Student: How can an antibody grip a site where charged side chains on strands lie beside a greasy, aromatic loop? The target is a DUF2922 domain-containing protein from Tissierellia.

Target sequence: MENAKLQMIFKNEEDRRVTFSVDDPKDDLTGEEVRNTMDTIVDTNVFFSAGGNIILPTGARIIRTTIEEMEI

Starting antibody Fv: VH: QVQLVQSGAEVKKPGASVKVSCKGSGYTISVDVLHWVRQAPGQRLEWIGEIDLENGKPYYNQKFKGRVTLTVDISASTAYMELSSLRSEDTAVYYCARLVPELEYLGPFGVWGQGTLVTVSS VL: DVVMTQSPLSLPVTPGEPASISCRSSQSLTNSNGQNGLNWYLQKPGQSPQLLIYGASNRYSGVPDRFSGSGSGTDFTLKISRVEAEDVGVYYCMQVAGSSFTFGQGTKVEIK

Predicted complex (target, then binder):
């Protein structure tokens, strides 16, 4: 069974890492769509961040986990 | 299933240092932040700091700044908390903890290590 | 640092009765969008803390619906509608709005 998770990574005003994870992103998600979402998160500042506002997108990744069942 | 497994109990004299390890098992290497928390006997939980597991950058509670060092060995999936110049007041159970995925911005600790008792006595 | 104050510090309860725990902060934990940086944990005897409520009012996965959280600003409440034997332990609120996370003193819930 395969699971996918999008991680969007930011820095806040104290230069601390803030990660926002989304389960099961759509299969055809593009880097442009992700960047636009991250820019919106910074521009609207709608999410909580300890020690200050989120100010800088620094990266994004998709993490995929696969489970292969073995017959015994 | 994600687990955090910590090193065993330690007994130290005042003025010494202690290094507690926290090994992740069953979790995928991720861009995440690991937190450290302690609890002295009969006292409230107390946050020590956090470390970015990707780049090793720590952020410390000012109360511990200068005495605590947080590090990570990514190849071993192990993070470390070192506390120096120990005093009897540092006697506590030390925990590592990980944020709940998808809720990181709200800061909830979903996975905790089993705790490491550090006893500082003369 | 944000100071967190819980009351009561000791709460003996009869099984089946409700329980209510208050947590107050020295500054608002609510951001401009109404999100609350306040989480609740239970530490059962001999165990690590476990998450109950996040964002003041949201039950974490697997937490029974007899637990509920409410509040905003500087005043927060955890309620247990019917206390069961497995609910004994120390309850902590934790704020994540400041640069350093801080916990309340804890509320020890025990069966009388």
């Amino acid at each position: 069974m395969e699971n996918a998770k999008l991680q969007m990574i930011f820095k806040n005003e104290e230069d601390r890492r803030v990660t926002f994870s989304v389960d099961d992103p759509k299969d055809d998600l593009t880097g442009e769509e992700v960047r636009n979402t991250m820019d919106t998160i910074v521009d609207t500042n709608v999410f909580f961040s300890a020690g200050g506002n989120i100010i800088l997108p620094t990266g994004a990744r998709i993490i995929r986990t696969t489970i292969e069942e073995m017959e015994i | 299933q994600v687990q955090l497994v910590q090193s065993g109990a330690e007994v130290k004299k005042p003025g010494a240092s202690v290094k507690v390890s926290c090994k992740g098992s069953g979790y995928t290497i991720s861009v995440d932040v690991l937190h450290w928390v302690r609890q002295a006997p009969g006292q409230r939980l107390e946050w020590i700091g956090e470390i970015d597991l990707e780049n090793g950058k720590p952020y410390y509670n000012q109360k511990f700044k200068g005495r605590v060092t947080l590090t990570v060995d990514i190849s071993a999936s192990t993070a470390y908390m070192e506390l120096s110049s120990l005093r009897s007041e540092d006697t506590a159970v030390y925990y590592c903890a990980r944020l709940v995925p998808e809720l990181e911005y709200l800061g909830p600790f979903g996975v905790w290590g089993q705790g490491t008792l550090v006893t500082v006595s003369s | 640092d944000v100071v967190m104050t819980q009351s009561p510090l000791s709460l003996p309860v009869t099984p089946g009765e409700p329980a209510s725990i208050s947590c107050r902060s020295s500054q608002s934990l609510t951001n401009s969008n109404g999100q609350n940086g306040l989480n609740w944990y239970l530490q059962k005897p001999g165990q690590s803390p476990q998450l109950l409520i996040y964002g003041a009012s949201n039950r974490y996965s697997g937490v029974p619906d007899r637990f509920s959280g409410s509040g905003s600003g500087t005043d927060f409440t955890l309620k247990i509608s019917r206390v069961e034997a497995e609910d004994v332990g120390v309850y902590y609120c934790m704020q994540v709005a400041g640069s350093s996370f801080t916990f309340g003193q804890g509320t020890k819930v025990e069966i009388k």

Tutor: It needs both charge pairing and hydrophobic packing. All structures and outcomes here are predictions, with no affinity measurements behind them. HC and LC mark the binder's heavy and light chains, each numbered sequentially; unprefixed residues are the target's. Initially, HC E50, HC D52 and HC E54 pair with target arginines, while HC Y105, HC L106 and LC N31 cover F47 and F48.

Student: What do LC N31Y and LC G98M do?

Tutor: The prediction stays about level, so the baseline stands. Tyrosine rests against F48 as asparagine does, and methionine, like glycine, only grazes A50 and G51. The extra bulk finds no new partner.

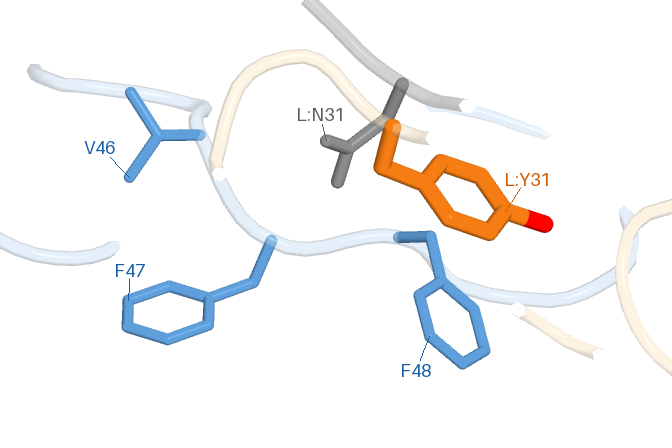
LC N31Y beside V46, F47 and F48, with the old side chain gray, the new one orange and target residues blue. Here and below, any dashes link polar atoms that lie close in one sampled model; only those that persist from model to model count as bonds in the text.

Student: And HC E102M with LC S99W?

Tutor: That variant ranks lower and is dropped. The glutamate hydrogen-bonds to the D23 backbone despite their like charges, and the serine bonds to E14 and R16. Losing polar side chains may hurt, but the variant has no reliable pose to confirm it.

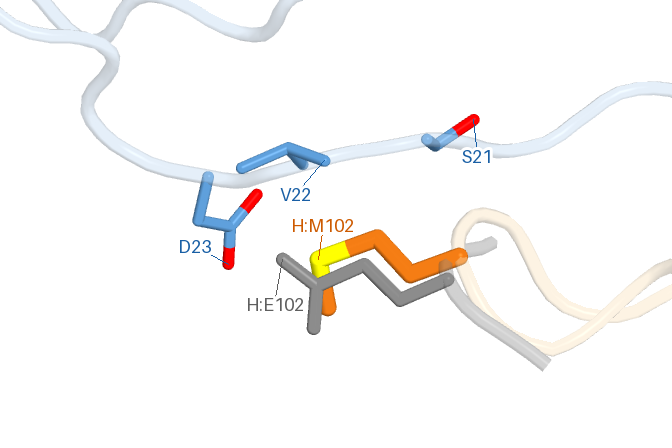
HC E102M near S21, V22 and D23.

Student: What about LC N33F and LC Q35I?

Tutor: This is a poorer predicted binder, so neither stays. The asparagine hydrogen-bonds to the V46 backbone, and the glutamine skims V46 through F48. The new placement is uncertain, but phenylalanine's side chain cannot make that bond. Even a greasy loop has polar backbone groups.

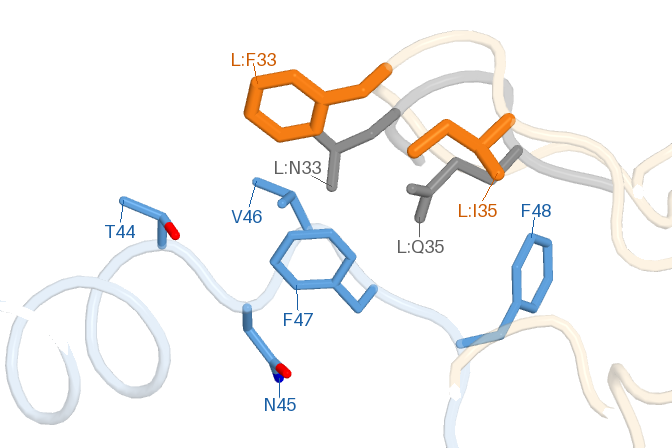
LC N33F and LC Q35I beside T44 through F48.

Student: How do HC E50R and LC F101L fare?

Tutor: They come out far behind in the prediction. In the baseline, which stands, the glutamate forms a salt bridge with R16 and the phenylalanine lies against A50. Repulsion between arginines is a plausible cause, though no trustworthy pose emerges and neither edit is isolated.

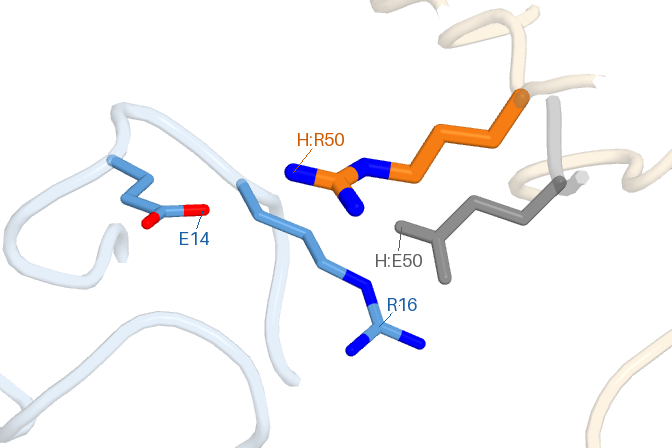
HC E50R near E14 and R16.

Student: What happens with HC T28D and HC G107N?

Tutor: The predicted effect is positive, and this becomes the baseline. HC position 28 has no lasting target contact before or after, and the new asparagine in CDR-H3 merely brushes A50. Elsewhere, LC Q35 gains packing against F47 and LC A97 a backbone bond with G51, so the benefit may be indirect.

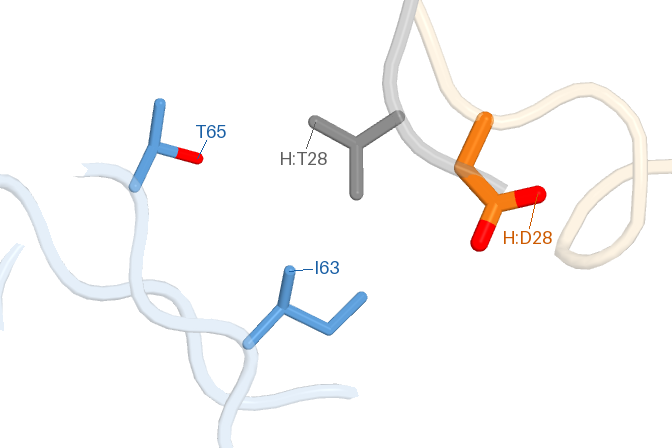
HC T28D with I63 and T65.

Student: And HC Y59H plus LC L29D?

Tutor: The variant ranks higher, and both edits carry forward. Histidine keeps tyrosine's packing against R16 and now bonds to the backbone of E14. The aspartate sits against F48, which leucine hardly reaches. An acid is no obvious partner for phenylalanine, so it may act through the shape of CDR-L1, though credit cannot be divided.

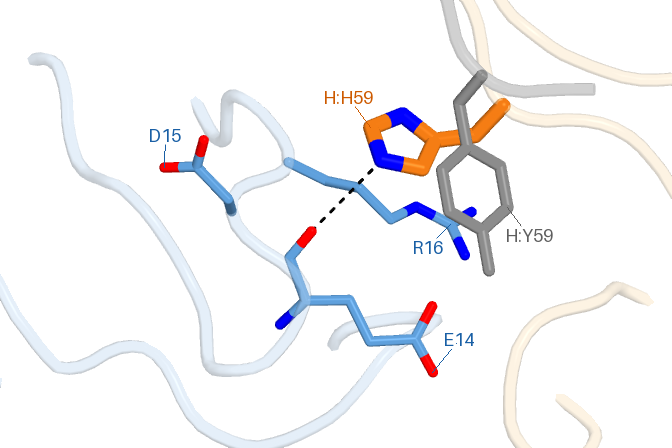
HC Y59H beside E14, D15 and R16.

Student: What comes of HC V31I and HC N55D?

Tutor: The ranking hardly moves, and the baseline stays. Aspartate turns a faint contact with K11 into a salt bridge, while isoleucine loses valine's light touch on Q7, R17 and R61. An exposed charge pair may barely repay the cost of shedding water.

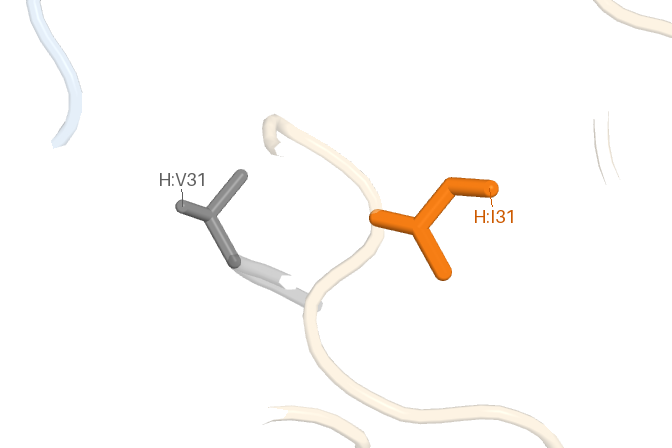
HC V31I, with the old binder laid onto the new pose and no target residue close enough to draw.

Student: Suppose HC V31I comes with HC D28S instead?

Tutor: Again the prediction is about even, and neither is kept. HC position 28 remains out of steady contact. This time isoleucine nestles against Q7, R61 and I63, its backbone bonding to Q7 and R17. HC E102 loses a backbone bond with S21, perhaps offsetting that gain.

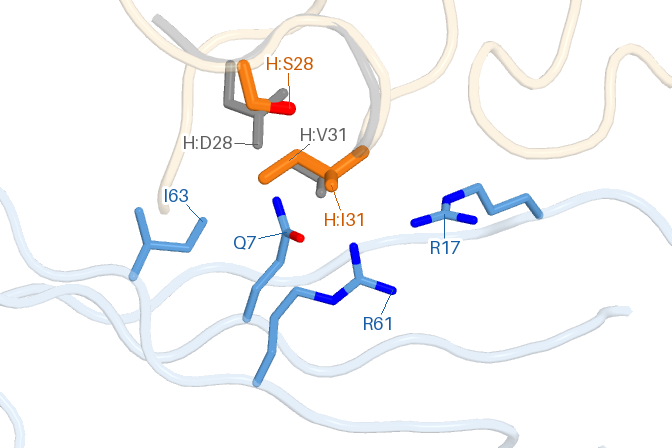
HC V31I and HC D28S near Q7, R17, R61 and I63.

Student: How about LC D29W and LC N36M?

Tutor: They come out behind in the prediction and are discarded. Tryptophan meets F48 as aspartate does, and methionine remains as marginal there as asparagine. Meanwhile HC E102 loses contacts along S21 to D23, suggesting that the added bulk shifts the wider fit.

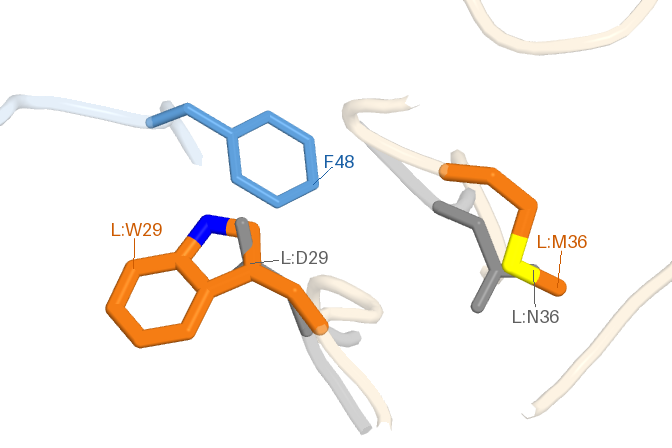
LC D29W and LC N36M around F48.

Student: What do HC H59Y and HC P108G give?

Tutor: A better predicted binder, which becomes the baseline. The restored tyrosine bonds to E14 and lies against both E14 and R16. Neither residue at HC position 108 holds the target, but CDR-H3 rearranges: HC L103 gains packing against F20 and F47, and HC P101 takes over the S21 backbone bond from HC E102. Glycine's flexibility may permit this, though its effect is not isolated.

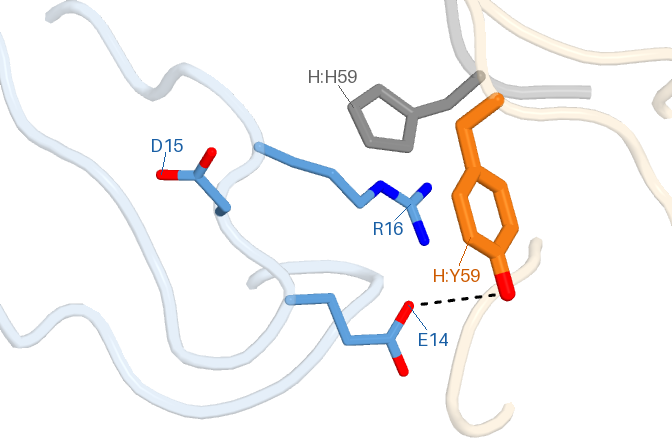
HC H59Y beside E14, D15 and R16.

Student: And HC Y59W with LC G98T?

Tutor: That ranks far lower, leaving the baseline in place. Tryptophan lies against D15 and R16 but lacks tyrosine's bond to E14. Threonine preserves glycine's backbone bond with G51, yet CDR-L1 loses contacts with V46 and F48. Either larger side chain could be disturbing the fit.

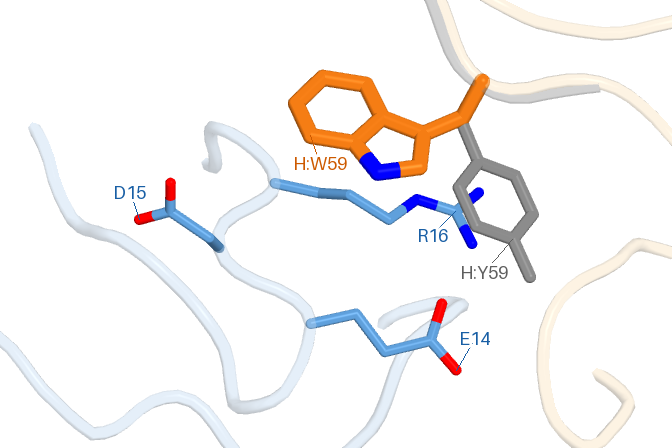
HC Y59W next to E14, D15 and R16.

Student: Where do LC D29L and LC Q35N land?

Tutor: Far behind in the prediction, so both are dropped. Leucine only skims F48, where aspartate packs. Asparagine trades glutamine's slight F48 contact for a bond to the V46 backbone, but LC N31 loses its own bond there. HC L106 and HC N107 also lose their packing against F48, and uncovering that ring may be the cost.

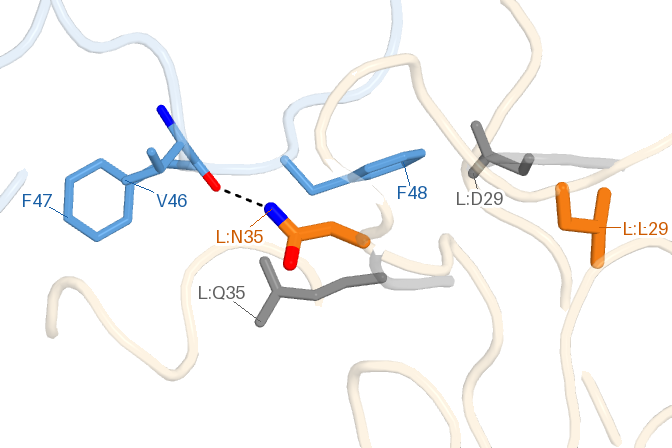
LC D29L and LC Q35N near V46, F47 and F48, with the old binder laid onto the new pose.

Student: What about HC D28Y and HC P101A?

Tutor: The predicted effect is strongly negative, and the baseline holds. Here the aspartate has a salt bridge with R61, whereas tyrosine finds no steady partner. Alanine meets F20 but lacks proline's backbone bond with S21, and HC L103 comes away from F20 and F47. Proline's rigidity may be holding the loop in position.

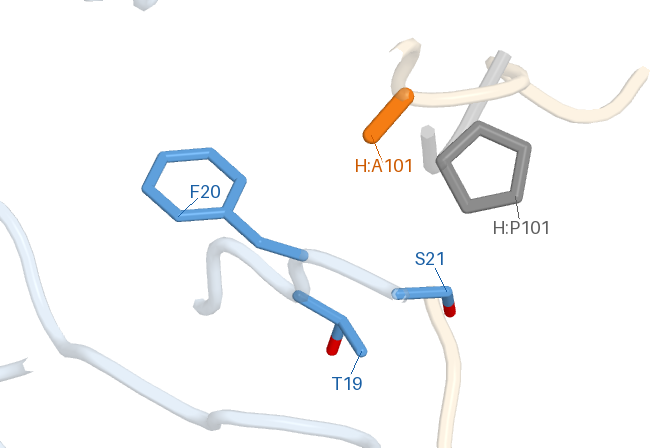
HC P101A beside T19, F20 and S21.

Student: How do HC E50Q and HC Y59M compare?

Tutor: They make a much poorer predicted binder and are not kept. Glutamine reduces the R16 salt bridge to a hydrogen bond. Methionine still leans on R16 but gives up E14. This patch seems to prefer an acid alongside a ring that can hydrogen-bond.

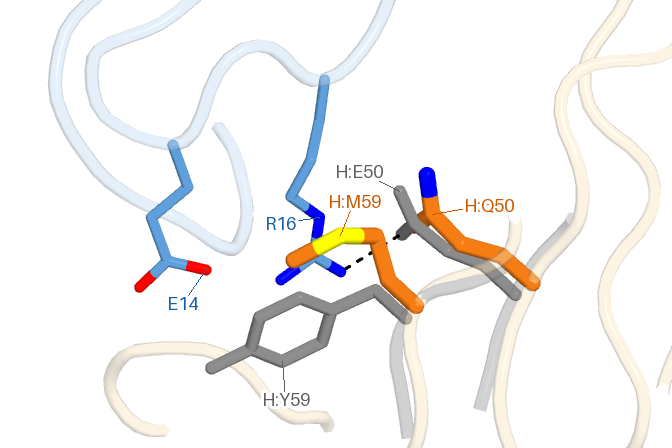
HC E50Q and HC Y59M near E14 and R16.

Student: And HC Y27F with HC D28S?

Tutor: The variant ranks about the same, so the baseline remains. Phenylalanine loses tyrosine's hydrogen bond to Q7, and serine exchanges the R61 salt bridge for a faint touch on Q7. Both bonds appear dispensable, so that bridge alone probably does not explain the fall with HC D28Y and HC P101A.

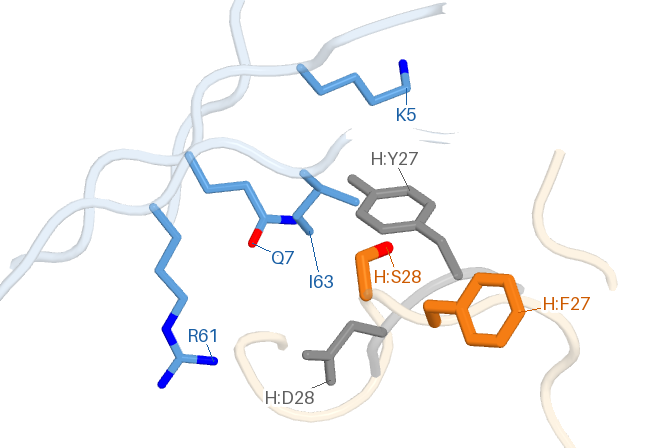
HC Y27F and HC D28S with K5, Q7, R61 and I63.

Student: Which design is best overall?

Tutor: The one carrying HC T28D, HC G107N, HC P108G and LC L29D, with HC Y59 restored. It ranks far higher than the start, and its interface is predicted with moderate confidence.

Final sequence: VH: QVQLVQSGAEVKKPGASVKVSCKGSGYDISVDVLHWVRQAPGQRLEWIGEIDLENGKPYYNQKFKGRVTLTVDISASTAYMELSSLRSEDTAVYYCARLVPELEYLNGFGVWGQGTLVTVSS VL: DVVMTQSPLSLPVTPGEPASISCRSSQSDTNSNGQNGLNWYLQKPGQSPQLLIYGASNRYSGVPDRFSGSGSGTDFTLKISRVEAEDVGVYYCMQVAGSSFTFGQGTKVEIK

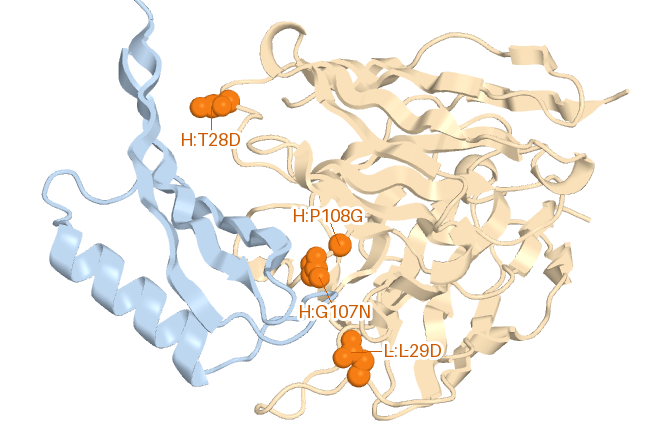
The final complex, with the target pale blue, the binder pale orange and side chains that differ from the start as orange spheres.

Student: So what does this target want from a binder?

Tutor: Paired edits leave each position's role an inference. At the charged patch, the predictions favor an acid at HC 50 for R16, tyrosine at HC 59 for E14 and R16, and small, polar LC S99. HC D52 and HC E54, never varied, pair with R17.

At the hydrophobic patch, they favor covering F20, F47 and F48 with aliphatic HC L103 and HC L106, bordered by compact, polar HC N107, LC D29, LC N31 and LC N33. CDR-H3 seems best served by rigid HC P101 and flexible HC G108.

They disfavor neutralizing or reversing the charge facing R16, giving up hydrogen bonds to E14, and crowding the binder's polar rim with large hydrophobic side chains.